# Editing a minibinder against an Activator of Hsp90 ATPase homologue domain protein

The target is an Activator of Hsp90 ATPase homologue 1/2-like C-terminal domain-containing protein from Actinomycetes.

Target sequence: MDTEFDRIEREITIDAPAERVWSLVSEPGWFGNNREITAHRIERDGDMSYVYDPTHGKFAFRTVALDEPHYAAFRWHIDADDPNSSSTLIEFWVTPADSGVVLKVAESGFASLSEPEVNRRARYDDHTEGWTIELELARDHLAEAGARA

Starting binder: EEEEEIEEDIEEAEKLFDSFLDFMARNSAGDPAGAREEAARYYQRLQQIQERVREALERSSSEGAKELRKKFRSIRFVFKVLFRRFLRLLRRQ

Modelled complex:
Amino acid sequence: MDTEFDRIEREITIDAPAERVWSLVSEPGWFGNNREITAHRIERDGDMSYVYDPTHGKFAFRTVALDEPHYAAFRWHIDADDPNSSSTLIEFWVTPADSGVVLKVAESGFASLSEPEVNRRARYDDHTEGWTIELELARDHLAEAGARA
Amino acid sequence: EEEEEIEEDIEEAEKLFDSFLDFMARNSAGDPAGAREEAARYYQRLQQIQERVREALERSSSEGAKELRKKFRSIRFVFKVLFRRFLRLLRRQ
């Protein structure tokens, strides 16, 4: 019953080759953007990546899988200063389409996060809106860059 | 002493959050540019509180301070989410 807000799924078609989509989505935290896809400062420690953004702050991701060019998965920890903190699972799929590829994202485990219920709901709502925005940014960025590659 | 500083900062953040809720309720229409500017000032004040909390935590590693850090992080996260949603709402108008 309490798992109603546990999983987000979104997808978008991108007019770009799978390899270019992969080069973006295989980077931990590529989706920490403000209006456009930007490069991020990343500090790595084993399977952990600490991503820094001037607008959004520090994020901590644990790489779970990198199956190039079609599947990447990361854990997104709720406390960037504690790599043992509770996390959601982010999964990306890059699959063929009639024109380009389909990029699908799923983020799951919101209902199990070790934080107050109000925080879990806020995070779910924020990420629901965020994934729509970030996928559109990715589509627009990769289609434009692909024409110039 | 650092714990007392952090507790005071948390109280300040809670009061700021309540004020921000009132502000958003009153400013869902009208001058979007002015509303964006004022919302940004609320968020900037939160960031100033965050910096003070960060500095106090550098001076303390007690279990009490760690728990207060978690409490502040929770407040800050909800504040940030509401701030971003408000900015998106203003762009749609």

Nothing here is measured: all structures and effects on binding are a model's predictions.

## Arg73Glu, Phe77Met and Val78Pro

Engineered into the starting binder, our first baseline, Arg73Glu, Phe77Met and Val78Pro greatly loosen predicted binding. In the baseline, binder Arg73 forms a salt bridge with target Asp79, Phe77 rests against target Ala122 and Arg123, and Val78 meets target Asn119. The candidate cannot be placed reliably. Charge reversal and a helix-breaking proline are both plausible causes.

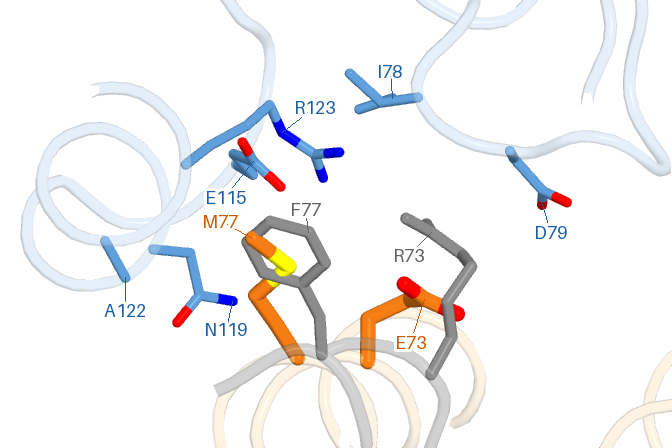
Phe77Met and Arg73Glu near target Asp79, Ala122 and Arg123, with old side chains gray, new ones orange and target residues blue. Here and below, any dashes link polar atoms that lie close in one sampled model; the description keeps to bonds found in a majority of the models.

## Arg73Tyr, Phe77Gln and Arg85Gly

Carrying Arg73Tyr, Phe77Gln and Arg85Gly, this candidate is predicted to underperform the baseline by far. No dependable complex emerges, perhaps because the removed arginines supplied salt bridges to target Asp79 and Glu129.

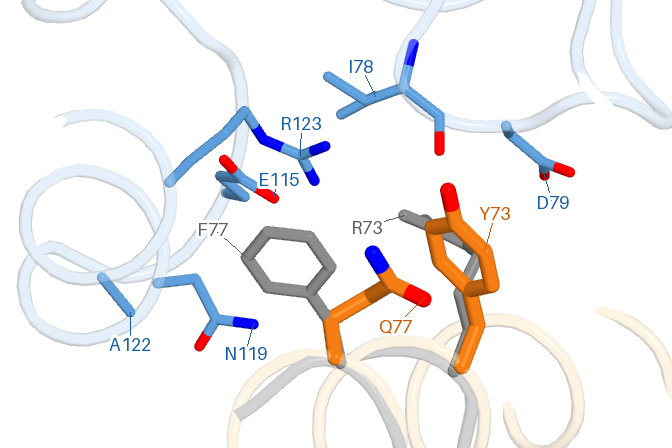
Arg73Tyr and Phe77Gln, overlaid on the baseline pose, near target Asp79, Ala122 and Arg123.

## Val81Ile

Against this target, the Val81Ile candidate is a far worse predicted binder than the baseline. Binder Val81 nestles against target Ala122 and Asp126. Isoleucine adds just one methylene yet leaves the binding mode uncertain, suggesting there is little spare room.

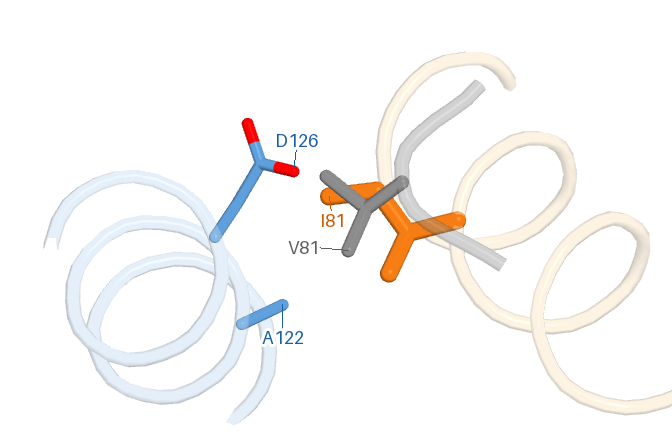
Val81Ile beside target Ala122 and Asp126.

## Arg73Val, Arg85Glu and Arg88Lys

Next come Arg73Val, Arg85Glu and Arg88Lys, which yield a much looser predicted binder. The original arginines pair with target Asp79 and Glu129, whereas the candidate has no trustworthy placement. Binder Glu85 might repel target Glu129, although no edit is tested alone.

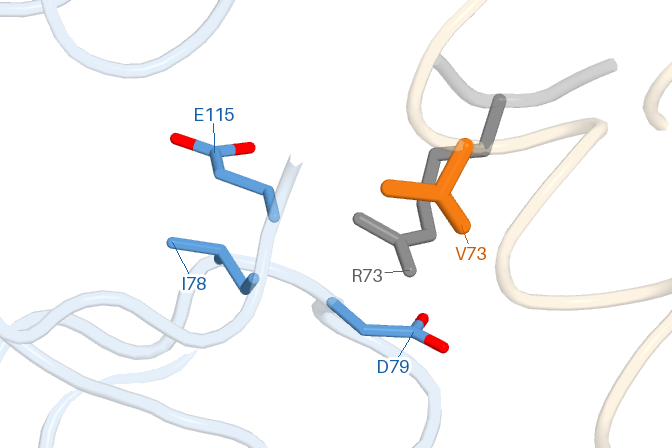
Arg73Val near target Ile78, Asp79 and Glu115.

## Gln50Arg, Val78Leu and Arg91Asn

Per the model, binding after Gln50Arg, Val78Leu and Arg91Asn moves sharply upward. Binder Gln50 had no stable partner, but Arg50 reaches from helix 2 to form a salt bridge with target Asp81. Leu78 keeps valine's contact with target Asn119. Position 91, previously unengaged, now hydrogen-bonds to target Asn34 and lies against target Arg35, where a neutral amide plausibly fits better than another positive charge.

The binder also shifts, letting its Arg88 hydrogen-bond to the backbone of target Asp126 and its Arg92 pair with target Glu129. Credit cannot be divided, and all three edits enter the new baseline.

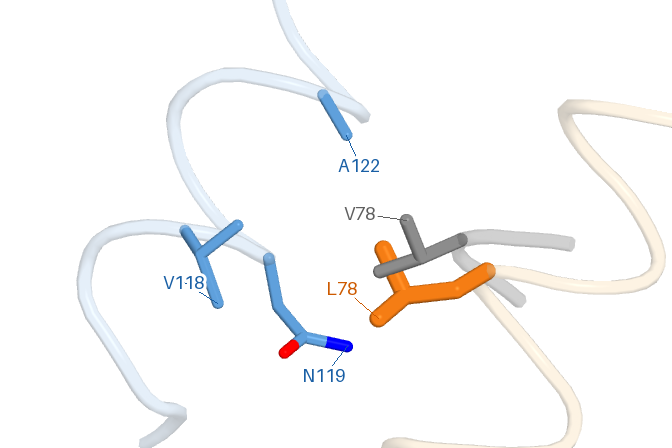
Val78Leu beside target Val118, Asn119 and Ala122.

## Arg54Tyr, Arg88Phe and Asn91Gln

Built into this baseline, Arg54Tyr, Arg88Phe and Asn91Gln severely weaken predicted binding. Binder Arg88 formed salt bridges with target Asp126 and Glu129 and leaned on target Ile133; phenylalanine keeps none of this. Gln91 loses the hydrogen bond to target Asn34, while Tyr54 merely grazes target Asp81. The lost Arg88 network is the likeliest cause.

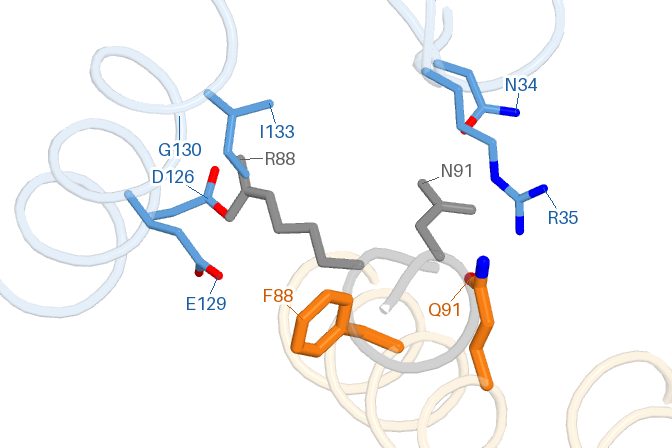
Arg88Phe and Asn91Gln near target Asn34, Arg35, Asp126 and Glu129.

## Ser74Asp

The candidate carrying Ser74Asp outperforms the baseline in predicted binding. Like serine, binder Asp74 touches target Pro116 and makes a backbone hydrogen bond to target Asn119, but it also fits against that asparagine. This added contact may outweigh the like charge of nearby target Glu115. The edit is kept.

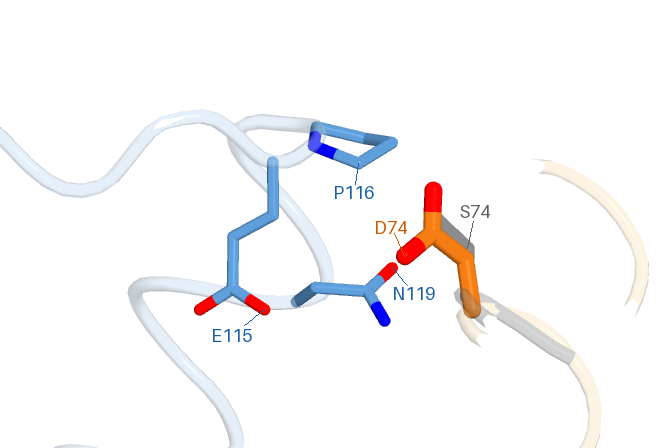
Ser74Asp beside target Glu115, Pro116 and Asn119.

## Arg69Tyr, Asp74Lys and Leu78Asp

The Arg69Tyr, Asp74Lys and Leu78Asp candidate is a far worse modelled binder than the baseline. It gives up a salt bridge to target Asp79 and replaces side chains lying against target Asn119. Without a credible bound structure, the cause stays open.

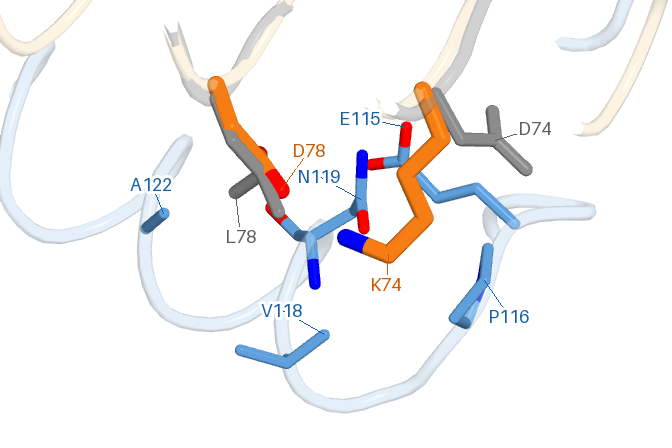
Asp74Lys and Leu78Asp, overlaid on the baseline pose, near target Glu115, Pro116 and Asn119.

## Tyr43Phe

Here Tyr43Phe is evaluated, and the candidate is predicted to bind about as tightly as the baseline. Tyrosine only brushes target Thr55 and His56, and phenylalanine only the threonine, so the hydroxyl appears dispensable. The baseline stays unchanged.

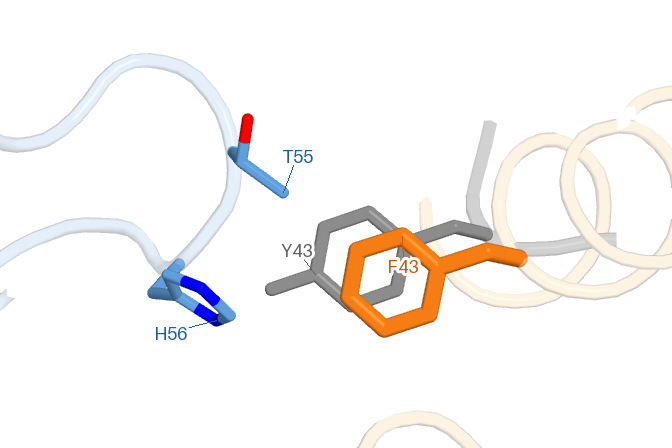
Tyr43Phe near target Thr55 and His56.

## Glu2Pro, Tyr43Phe and Phe77Asn

Computed binding after Glu2Pro, Tyr43Phe and Phe77Asn rises above the baseline. Binder position 77 trades packing against target Ala122 and Arg123 for a hydrogen bond to the backbone of target Ile78. Phe43 now settles against target His56, while position 2 has no lasting contact before or after. Binder Arg69 and Arg73 gain hydrogen bonds to the target backbone, though Arg73 loses its salt bridge.

Since Tyr43Phe alone changes little, Phe77Asn is a plausible but unproven driver. All three edits carry forward.

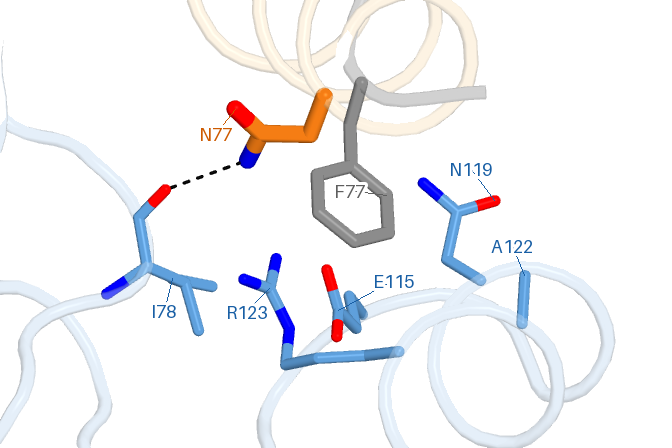
Phe77Asn near target Ile78, Ala122 and Arg123.

## Arg50Leu

Introduced into the new baseline, Arg50Leu loosens predicted binding. Leucine cannot replace the salt bridge to target Asp81, and binder Arg69 also loses its bonds to target Asp79 and Asp81. This isolated edit supports keeping a positive charge at position 50, despite nearby target Lys58.

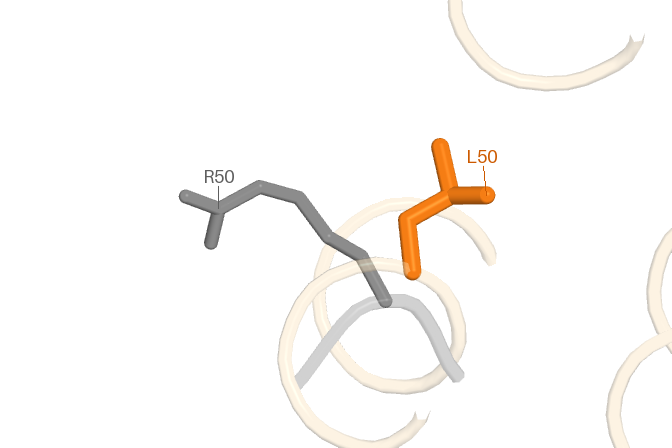
Arg50Leu, with the old binder overlaid on the new pose and no target residue close enough to draw.

## Arg36Met, Arg69Gln and Leu78Ala

With Arg36Met, Arg69Gln and Leu78Ala, the candidate falls short of the baseline in predicted binding. Met36 removes a like charge near target Arg35, but Gln69 forfeits the salt bridge to target Asp79. Ala78 loses leucine's faint contacts with target Val118 and Ala122. These losses seem to outweigh any relief from repulsion.

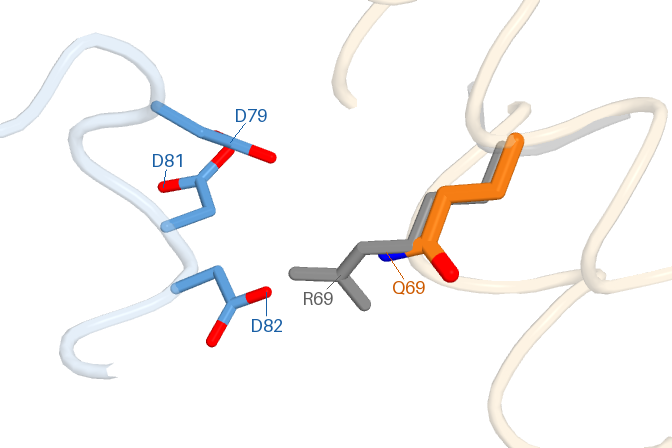
Arg69Gln near target Asp79, Asp81 and Asp82.

## Arg36Met, Leu78Glu and Leu87Ser

For this target, the Arg36Met, Leu78Glu and Leu87Ser candidate is a worse predicted binder than the baseline. Glu78 only skims target Asn119, and Ser87 loses leucine's light touch on target Asn34, Thr55 and His56. Such marginal contacts do not clearly explain the decline.

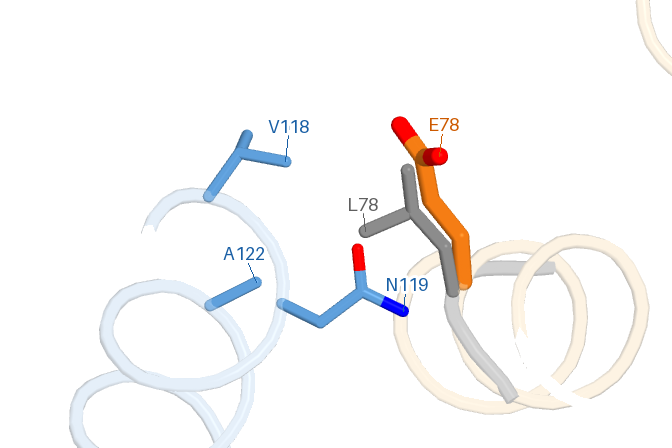
Leu78Glu near target Val118, Asn119 and Ala122.

## Leu46Met

Under evaluation now is Leu46Met, whose expected binding is about as tight as the baseline's. Neither side chain steadily contacts the target, and the edit is not kept.

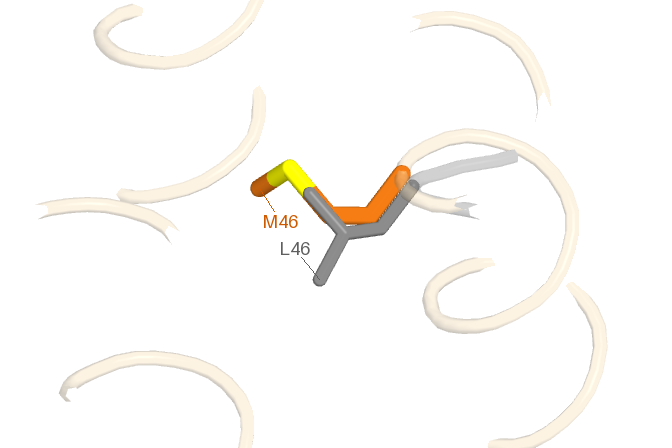
Leu46Met, with no target residue close enough to draw.

## Arg73Lys, Arg76Lys and Phe83Ser

According to the model, binding after Arg73Lys, Arg76Lys and Phe83Ser hardly moves. Lys73 still lies against target Asp79, and Lys76 keeps the salt bridge to it while also pairing with target Asp81. Position 83 exchanges contact with target Thr55 for a hydrogen bond to target His56. Binder Arg69 loses its bonds, so gains and losses may cancel. The baseline stands.

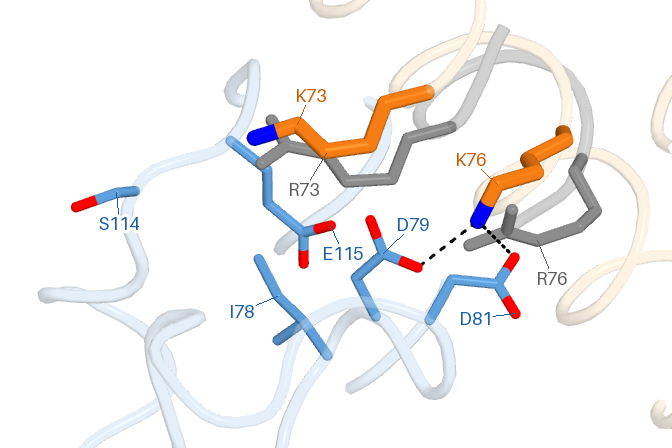
Arg73Lys and Arg76Lys near target Asp79, Asp81 and Ser114.

## The resulting design

The best design carries Glu2Pro, Tyr43Phe, Gln50Arg, Ser74Asp, Phe77Asn, Val78Leu and Arg91Asn. It has a confidently modelled interface and is predicted to bind far better than the start.

Final sequence: EPEEEIEEDIEEAEKLFDSFLDFMARNSAGDPAGAREEAARYFQRLQQIRERVREALERSSSEGAKELRKKFRDIRNLFKVLFRRFLRLLNRQ

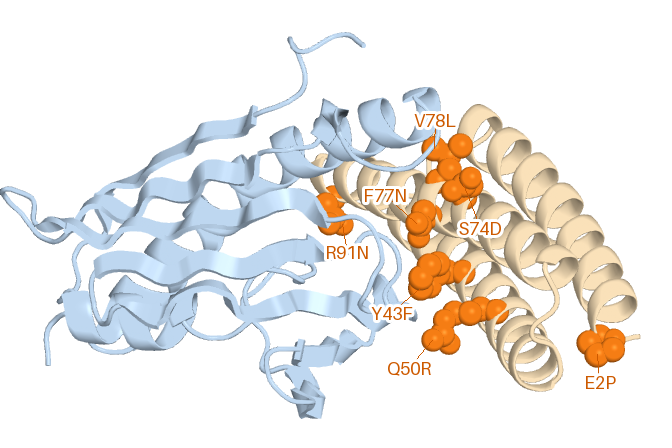
The final complex, with the target pale blue, the binder pale orange and changed side chains as orange spheres.

## What this target wants

The predictions favor positive side chains, mostly on helix 3, facing the target's acidic patches. Binder Arg50, Arg69, Arg73 and Arg76 engage the target loop holding Asp79 and Asp81, and lysine appears tolerable at 73 and 76. Binder Arg84, Arg85 and Arg88 meet the target helix holding Asp126 and Glu129.

Around these charges, the favored binder has a compact valine at 81 and aspartate at 74. Asparagines at 77 and 91, leucine at 78 and phenylalanine at 43 also feature, though they bring predicted gains only as parts of combinations.

The predictions argue against isoleucine at binder position 81 and leucine at 50. Less conclusively, because the edits come in groups, they discourage removing positive charge at 69, 73, 85 or 88, or placing proline, alanine or an acidic residue at 78.